# Reading a profilin minibinder, one substitution at a time

The starting design is a helical minibinder of 94 residues. It lays its fourth helix across the two terminal helices of its target, the actin-binding protein profilin from a nematode.

Target sequence: MSGWNAYIDTMTGSAPSIKRAAIVGAADGAVWARTEDTNQFKASEVELKAFVALFDDITNVPSKGADIEGVHYVVPRVEESLIFGKKENTGFFAAKTKSAVLIAVYEGPNEVASQVRKAVESMQTYLTSAGY

Starting design: DLADRRFEAFARDAVLRLAADPGDRALKRRVVRASAKNPNGARILGAVLRDARDAGKITENQKKSILALGFIGFGEAEEGSEEEGDRLLDKLPN

A model of the two together, with the target as the first chain:
Amino acid sequence: MSGWNAYIDTMTGSAPSIKRAAIVGAADGAVWARTEDTNQFKASEVELKAFVALFDDITNVPSKGADIEGVHYVVPRVEESLIFGKKENTGFFAAKTKSAVLIAVYEGPNEVASQVRKAVESMQTYLTSAGY
Amino acid sequence: DLADRRFEAFARDAVLRLAADPGDRALKRRVVRASAKNPNGARILGAVLRDARDAGKITENQKKSILALGFIGFGEAEEGSEEEGDRLLDKLPN
């Protein structure tokens, strides 16, 4: 286990609309840390392996959508290393660094999405700058 | 730049001291604050930790835990709230 739990706490603390979050290995989807207990992030190893692989062919992700925690999301857009998924009043942002994929699942209208994106991008920037 | 070199020197010392005394809250707070003040803090602290890990002076878990202090500082620089930084710091295990 590790100090990665602190990163989960920092990200969710900066954006209260984040309900569940995880940091997973970019190569294999292995869980480094996640929200636990009542807000446990619940995705299988098979699902996470497929999820992180989306970043390998990112321009095709909008046509495929994305699955996480057994939920299928429409992906309205992607950026170089960021995927945004939507389903009804929920969504996710996922961002890739060299070593990791950061995932935050939120609830709320589109107005809160920018806060969630900012929290995920802040961690992406920090970890990338630190060599992850 | 002089600020970067000063932060690097501070970080090299702080990393070894925190590895030897993981409960030094005052030093943890200094790492958070110094990281918040240096726009290159993530890169410098990351490099310092990598060097210490490669030299066998800290464990992989110590590297990750100390780097988390820098992320708290990064958040303070973005949000400007030392109170939130203190709250997060107090949640971290020793």

Along helix 4, the binder's Lys64 meets profilin's Trp4, and its Ala68 meets profilin's Tyr7. Binder Leu67 nestles against the target's Tyr126, Ala130 and Tyr132, while binder Phe71 spans the target's Tyr7, Thr10, Met123 and Tyr126. Further along, the binder's Phe74 and Glu78 reach the area around profilin's Ser122. Helices 3 and 5 flank this strip.

Every structure here is computed rather than measured, as is every gain, loss or tie in binding. Each round makes a substitution in the parent, meaning the best binder so far, and compares the two.

## Round 1: Asn61Leu

True or false: Asn61Leu binds profilin less tightly than the parent. True, predicted binding is weaker.

Asn61, on helix 4, grazes profilin's Met1 and Ser2. With leucine, the binder has no reliably modelled position, so there are no new contacts to inspect. A small polar amide may suit this exposed end of the target better than a hydrocarbon does.

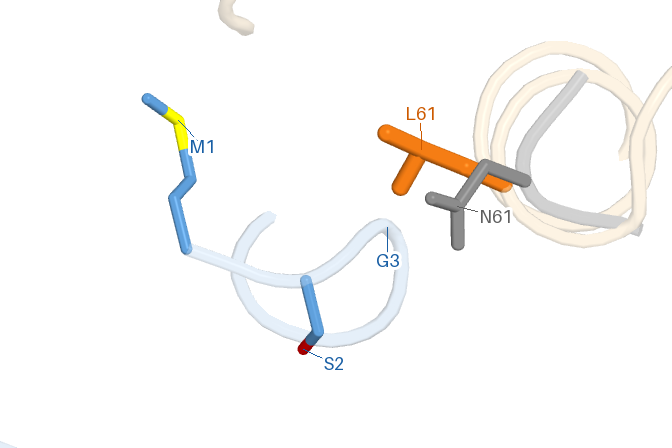
Asn61Leu beside profilin's Met1, Ser2 and Gly3, with the old side chain in gray, the new one in orange and target residues in blue. In every panel, a dashed line is a polar contact in that particular model; only those that persist from model to model count as bonds in the text.

## Round 2: Glu60His

Consider Glu60His. Does it raise, lower or preserve binding? It lowers predicted binding sharply.

Glu60 on helix 4 only brushes profilin's Tyr132, and the histidine variant cannot be placed with confidence. So faint a contact does not explain so large a loss.

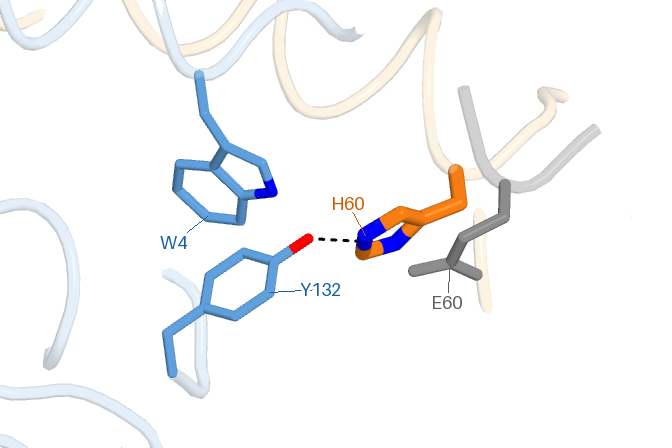
Glu60His with profilin's Trp4 and Tyr132.

## Round 3: Lys91Arg

Does Lys91Arg improve complementarity at the interface? Yes, predicted binding improves, and the variant becomes the parent.

Lys91 on helix 5 has no lasting partner on profilin, whereas arginine hydrogen-bonds to the backbone of the target's Asp9. Its broad guanidinium group probably reaches that backbone more readily. Binder Leu88 also picks up profilin's Gly13, although binder Leu67 gives up its backbone hydrogen bond to the target's Tyr7.

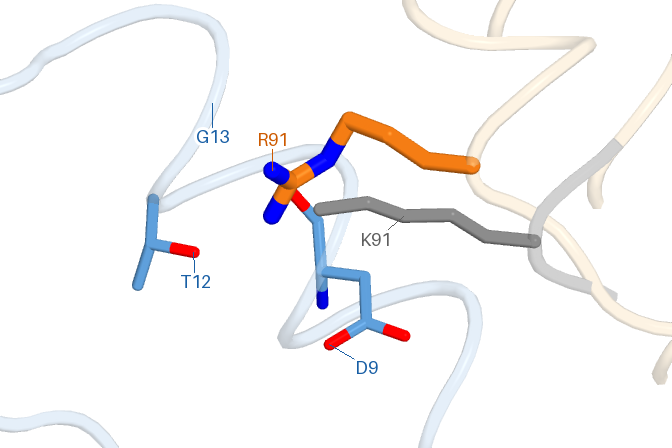
Lys91Arg with profilin's Asp9, Thr12 and Gly13.

## Round 4: Leu92Ile

True or false: Leu92Ile loosens the binder's hold. False; computed binding is roughly equal, and the parent stays.

Either side chain at this loop position rests on profilin's Ala6, suggesting that the branching matters little. A salt bridge appears between binder Arg91 and target Asp9, with no evident net benefit.

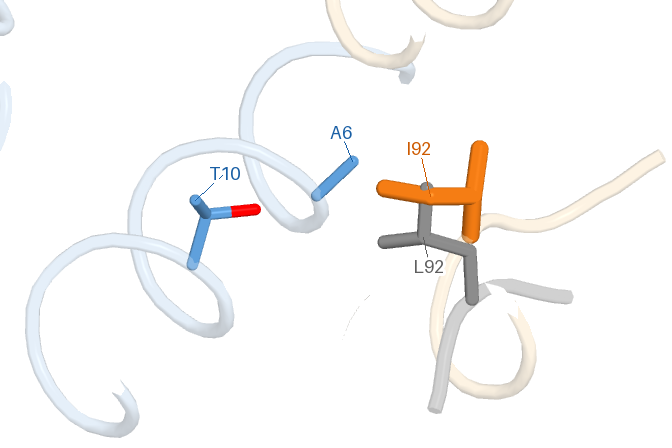
Leu92Ile with profilin's Ala6 and Thr10.

## Round 5: Leu67Ser

Does Leu67Ser raise, lower or preserve binding? It lowers predicted binding by a wide margin.

Leu67, in the middle of helix 4, fits against profilin's Tyr126, Ala130 and Tyr132, and its backbone hydrogen-bonds to that same Tyr126. The serine variant yields no dependable complex. Serine is presumably too small and polar to cover this hydrophobic patch.

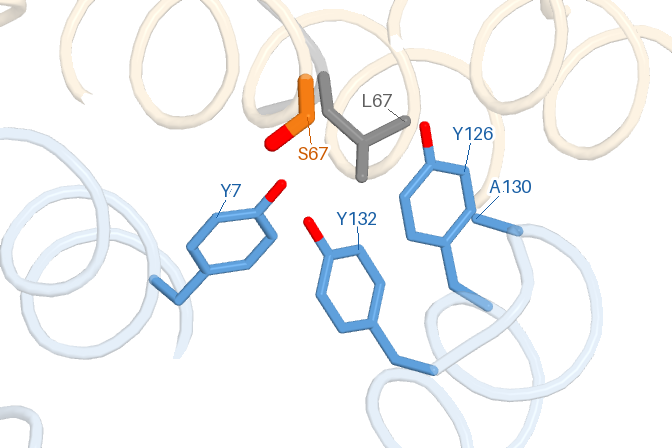
Leu67Ser, laid onto the parent's pose, with profilin's Tyr7, Tyr126, Ala130 and Tyr132.

## Round 6: Glu60Tyr

Does Glu60Tyr make the surfaces a better match? No, modelled binding is much worse.

The parent's glutamate skims profilin's Tyr132; with tyrosine, the whole binding arrangement becomes uncertain. Both histidine and tyrosine replace a negative charge with a ring, so the charge may be useful or the bulk unwelcome. The contacts cannot settle which.

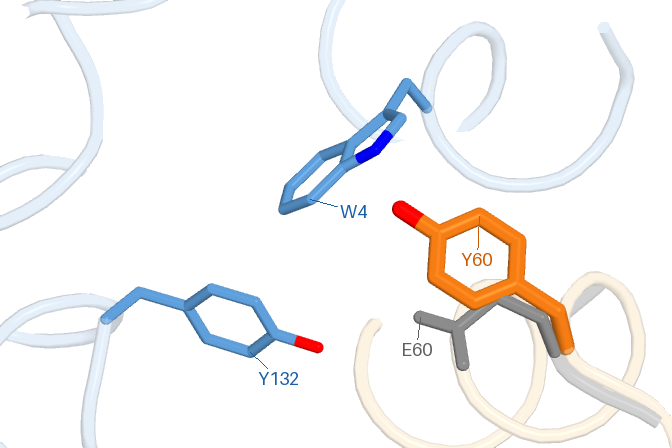
Glu60Tyr, superimposed on the parent's pose, with profilin's Trp4 and Tyr132.

## Round 7: Leu67Phe

True or false: Leu67Phe binds less tightly than the parent. True, and the predicted drop is large.

Leucine's fit against profilin's Tyr126, Ala130 and Tyr132 gives way to a complex too uncertain to read. Phenylalanine is also hydrophobic, so shape seems to count: a rigid, flat ring may not fit where a branched chain does.

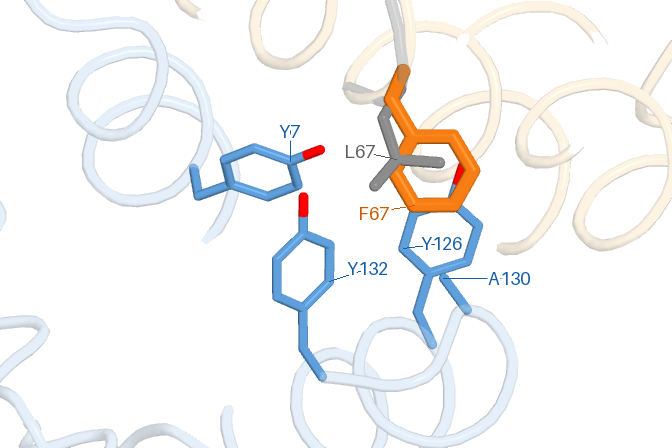
Leu67Phe with profilin's Tyr7, Tyr126, Ala130 and Tyr132.

## Round 8: Lys64Ile

Consider Lys64Ile. Does binding rise, fall or hold? Predicted binding rises greatly, and this substitution joins Arg91 in the parent.

Lys64 on helix 4 lies against profilin's Gly3 and Trp4, with a backbone hydrogen bond to the target's Tyr7. Isoleucine keeps all of this and also packs against that tyrosine. A compact hydrocarbon likely suits this aromatic corner better than a flexible chain whose charged tip needs water.

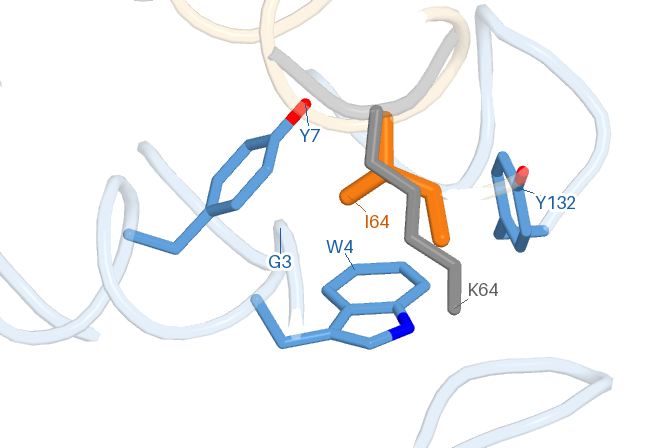
Lys64Ile with profilin's Gly3, Trp4, Tyr7 and Tyr132.

## Round 9: Gly46Phe

Does Gly46Phe improve complementarity? No, computed binding worsens greatly.

Gly46 on helix 3 makes only glancing contact with profilin's Ala130. Phenylalanine presses on both that alanine and the target's Tyr132, but binder Phe71 loses its packing against profilin's Tyr7. The ring may act as a wedge, adding contact at the edge while disturbing the centre.

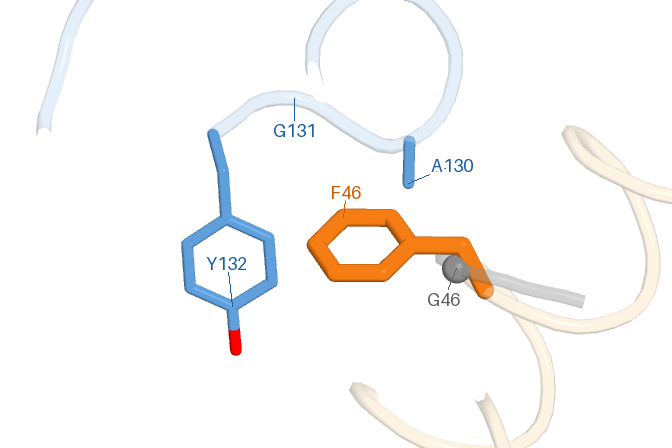
Gly46Phe with profilin's Ala130, Gly131 and Tyr132.

## Round 10: Leu67Asp

True or false: Leu67Asp weakens binding. True, it is predicted to bind far less tightly.

Aspartate adds a side-chain hydrogen bond to profilin's Tyr126 and a backbone one to its Tyr7, but drops leucine's packing against the target's Ala130 and Tyr132. Binder Ile64 and Ala68 lose their own backbone bonds to that Tyr7. The new bonds probably cannot repay the cost of putting a charge in a hydrophobic site.

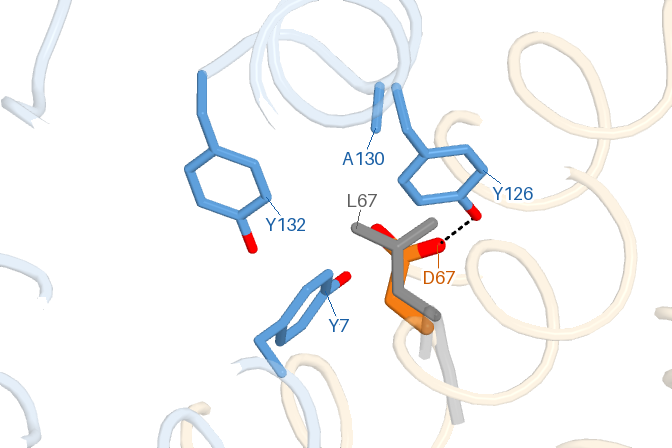
Leu67Asp with profilin's Tyr7, Tyr126, Ala130 and Tyr132.

## Round 11: Ala68Arg

Take Ala68Arg. Does it raise, lower or preserve binding? It lowers predicted binding steeply.

Ala68 on helix 4 sits against profilin's Tyr7. Arginine retains that contact and adds hydrogen bonds to the target's Thr10 and Ala6 backbone. Meanwhile, binder Leu88, Arg91 and Leu92 lose their respective contacts with profilin's Gly13, Asp9 and Ala6. The long side chain seems to crowd out the helix 5 flank.

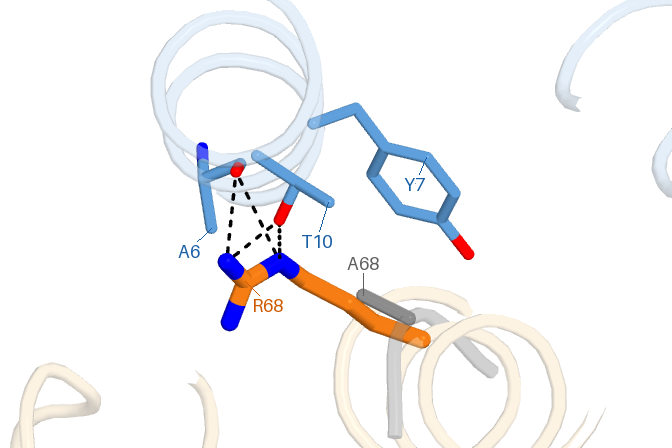
Ala68Arg with profilin's Ala6, Tyr7 and Thr10.

## Round 12: Leu88Phe

Does Leu88Phe improve the fit? No, predicted binding is essentially unchanged, so leucine stays.

Both residues lie on profilin's Thr10, Gly13 and Ser14, so the larger ring finds no new partner from helix 5. Binder Arg87 and Arg91 lose hydrogen bonds to the target's backbone, and binder Ile64 stops packing against profilin's Tyr7. The contacts leave it unclear why this costs so little.

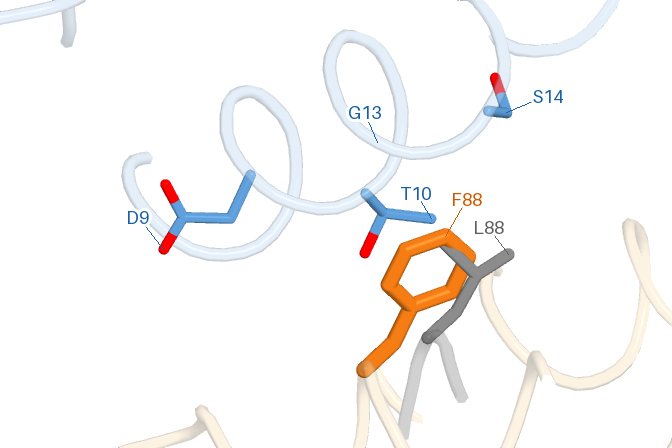
Leu88Phe with profilin's Asp9, Thr10, Gly13 and Ser14.

## Round 13: Gly75Leu

True or false: Gly75Leu binds less tightly than the parent. False; it is predicted to bind more tightly, and it is carried forward.

Gly75 on helix 4 makes no consistent contact with profilin. Leucine lightly touches the target's Thr10, Ser14 and Ser122, and binder Ile72 now settles against that threonine. These modest contacts may be only part of the reason: leucine favors a helix much more than glycine does and could steady the main binding strip.

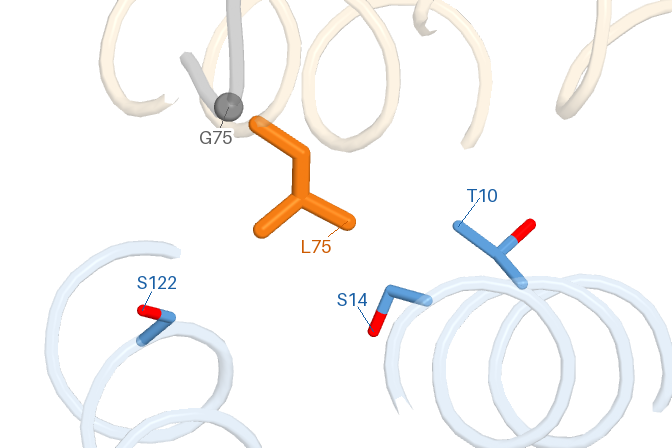
Gly75Leu with profilin's Thr10, Ser14 and Ser122.

## Round 14: Gly70Met

Consider Gly70Met. Is binding raised, lowered or preserved? Modelled binding is lowered severely.

Gly70 on helix 4 just reaches profilin's Tyr126, and methionine packs against that ring. However, binder Ala42 loses the target's Tyr126 and Ser129, and binder Arg50 loses its hydrogen bond to the backbone of profilin's Ala130. Despite small gains elsewhere, methionine may take up the room that helix 3 needs to approach.

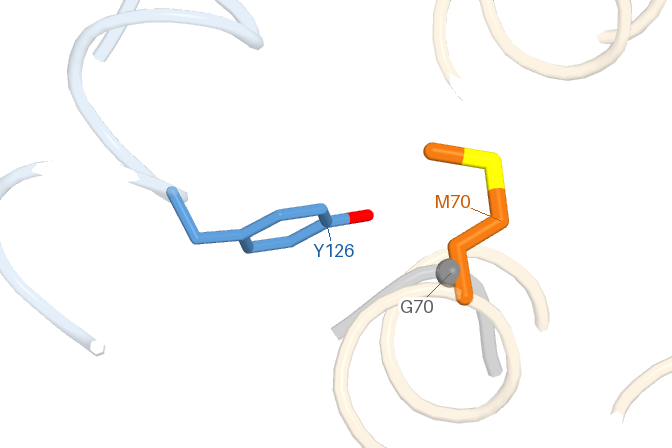
Gly70Met with profilin's Tyr126.

## Round 15: Phe71Leu

Does Phe71Leu improve complementarity? No, computed binding is about the same, and the parent keeps phenylalanine.

At this central helix 4 position, leucine still reaches profilin's Tyr7, Thr10, Met123 and Tyr126, suggesting that hydrophobic coverage matters more than aromaticity. Binder Ile72 slips off the target's Thr10, while binder Arg91 gains a hydrogen bond to the target's Thr12.

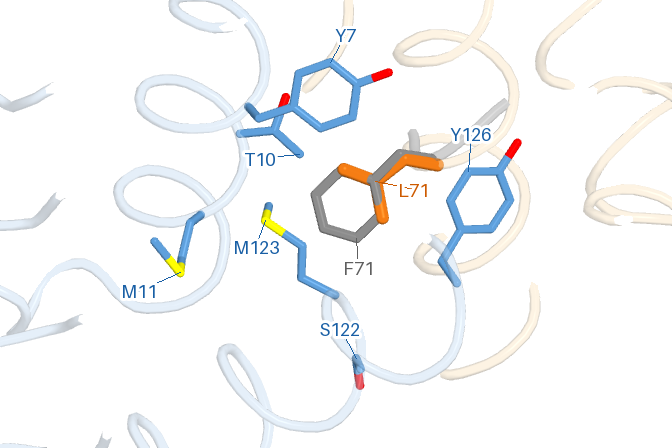
Phe71Leu with profilin's Tyr7, Thr10, Met11, Ser122, Met123 and Tyr126.

## Round 16: Arg50Met

True or false: Arg50Met weakens the parent's grip. False; predicted binding is roughly equal, and arginine is retained.

Arg50 on helix 3 hydrogen-bonds to the backbone of profilin's Ala130, while methionine finds no stable partner. That bond appears dispensable, perhaps because water can replace it at the rim of the interface.

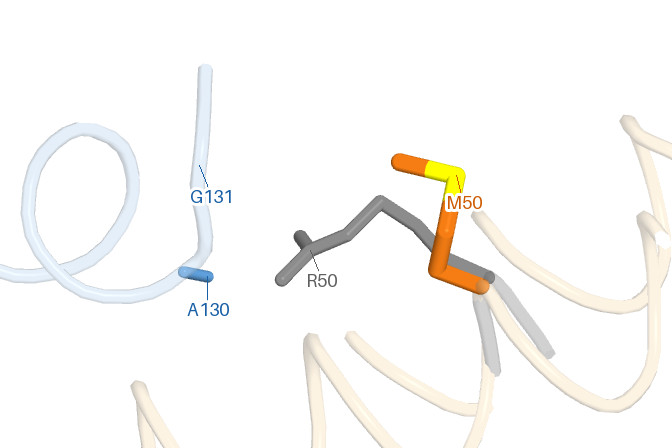
Arg50Met with profilin's Ala130 and Gly131.

## Round 17: Leu67Lys

Does Leu67Lys raise, lower or preserve binding? It lowers predicted binding heavily.

Lysine keeps leucine's contacts with profilin's Tyr126 and Ala130 but misses its Tyr132. Binder Lys63 loses its hydrogen bond to that same Tyr132, and binder Ala42 and Arg50 lose contacts too. Lysine's hydrocarbon stem apparently mimics leucine only in part, and its charge likely suits the patch poorly.

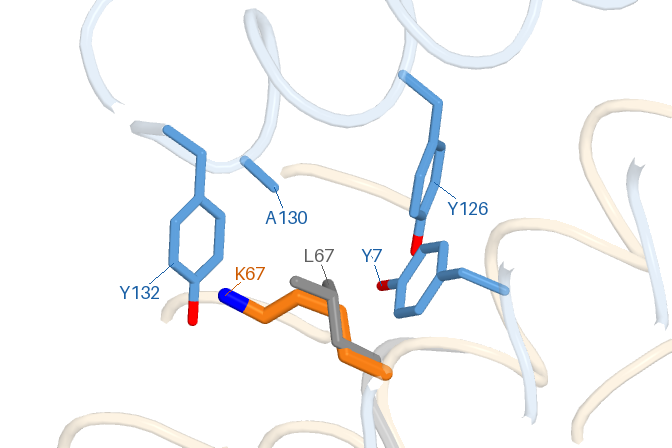
Leu67Lys with profilin's Tyr7, Tyr126, Ala130 and Tyr132.

## Round 18: Leu67Trp

Does Leu67Trp give a better match to the target? No, binding is expected to be far worse.

Tryptophan packs against profilin's Tyr126 and Ala130 and adds a hydrogen bond to the tyrosine. Like lysine, though, it loses the target's Tyr132 and disrupts contacts made by binder Ala42, Arg50 and Lys63. The indole is probably too bulky for the space leucine fills.

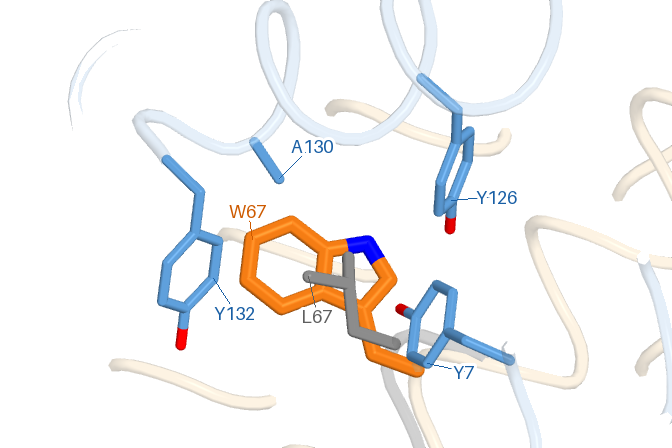
Leu67Trp with profilin's Tyr7, Tyr126, Ala130 and Tyr132.

## Lys64Ile/Gly75Leu/Lys91Arg together

The best design overall is Lys64Ile/Gly75Leu/Lys91Arg, the parent since round 13. Its complex is modelled with confidence, and it is predicted to bind far better than the start.

Final sequence: DLADRRFEAFARDAVLRLAADPGDRALKRRVVRASAKNPNGARILGAVLRDARDAGKITENQKISILALGFIGFLEAEEGSEEEGDRLLDRLPN

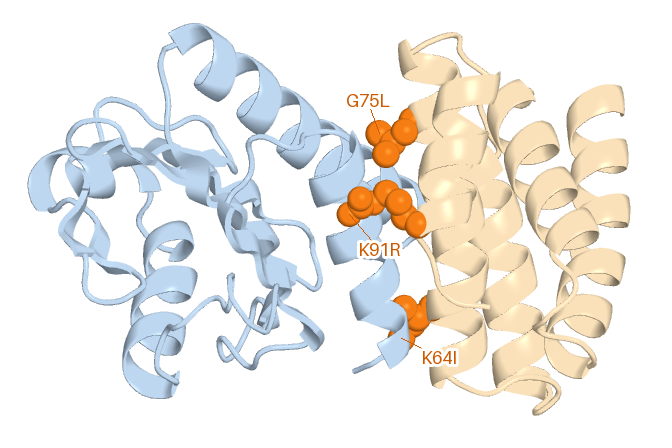
The whole final complex, with profilin in pale blue, the binder in pale orange and the Lys64Ile/Gly75Leu/Lys91Arg side chains as orange spheres.

## What profilin wants from a binder

The predictions favor a hydrophobic strip on binder helix 4, laid over profilin's Trp4, Tyr7, Tyr126 and Tyr132. Binder position 67 calls for leucine, which far outperforms the small polar, charged and aromatic replacements tried. Position 64 strongly prefers isoleucine to lysine, position 71 accepts phenylalanine or leucine, and position 75 prefers leucine to glycine.

Around that strip, the predictions favor arginine at binder position 91, within reach of the backbone of profilin's Asp9. They also favor keeping the binder's Glu60 and Asn61, for reasons that remain uncertain. Binder positions 50, 88 and 92 tolerate the alternatives tried.

They argue against a charge at binder position 67 and against large side chains in place of the binder's Gly46, Ala68 or Gly70. At each of those small residues, the added bulk wins local contact but costs contacts elsewhere, and predicted binding falls sharply.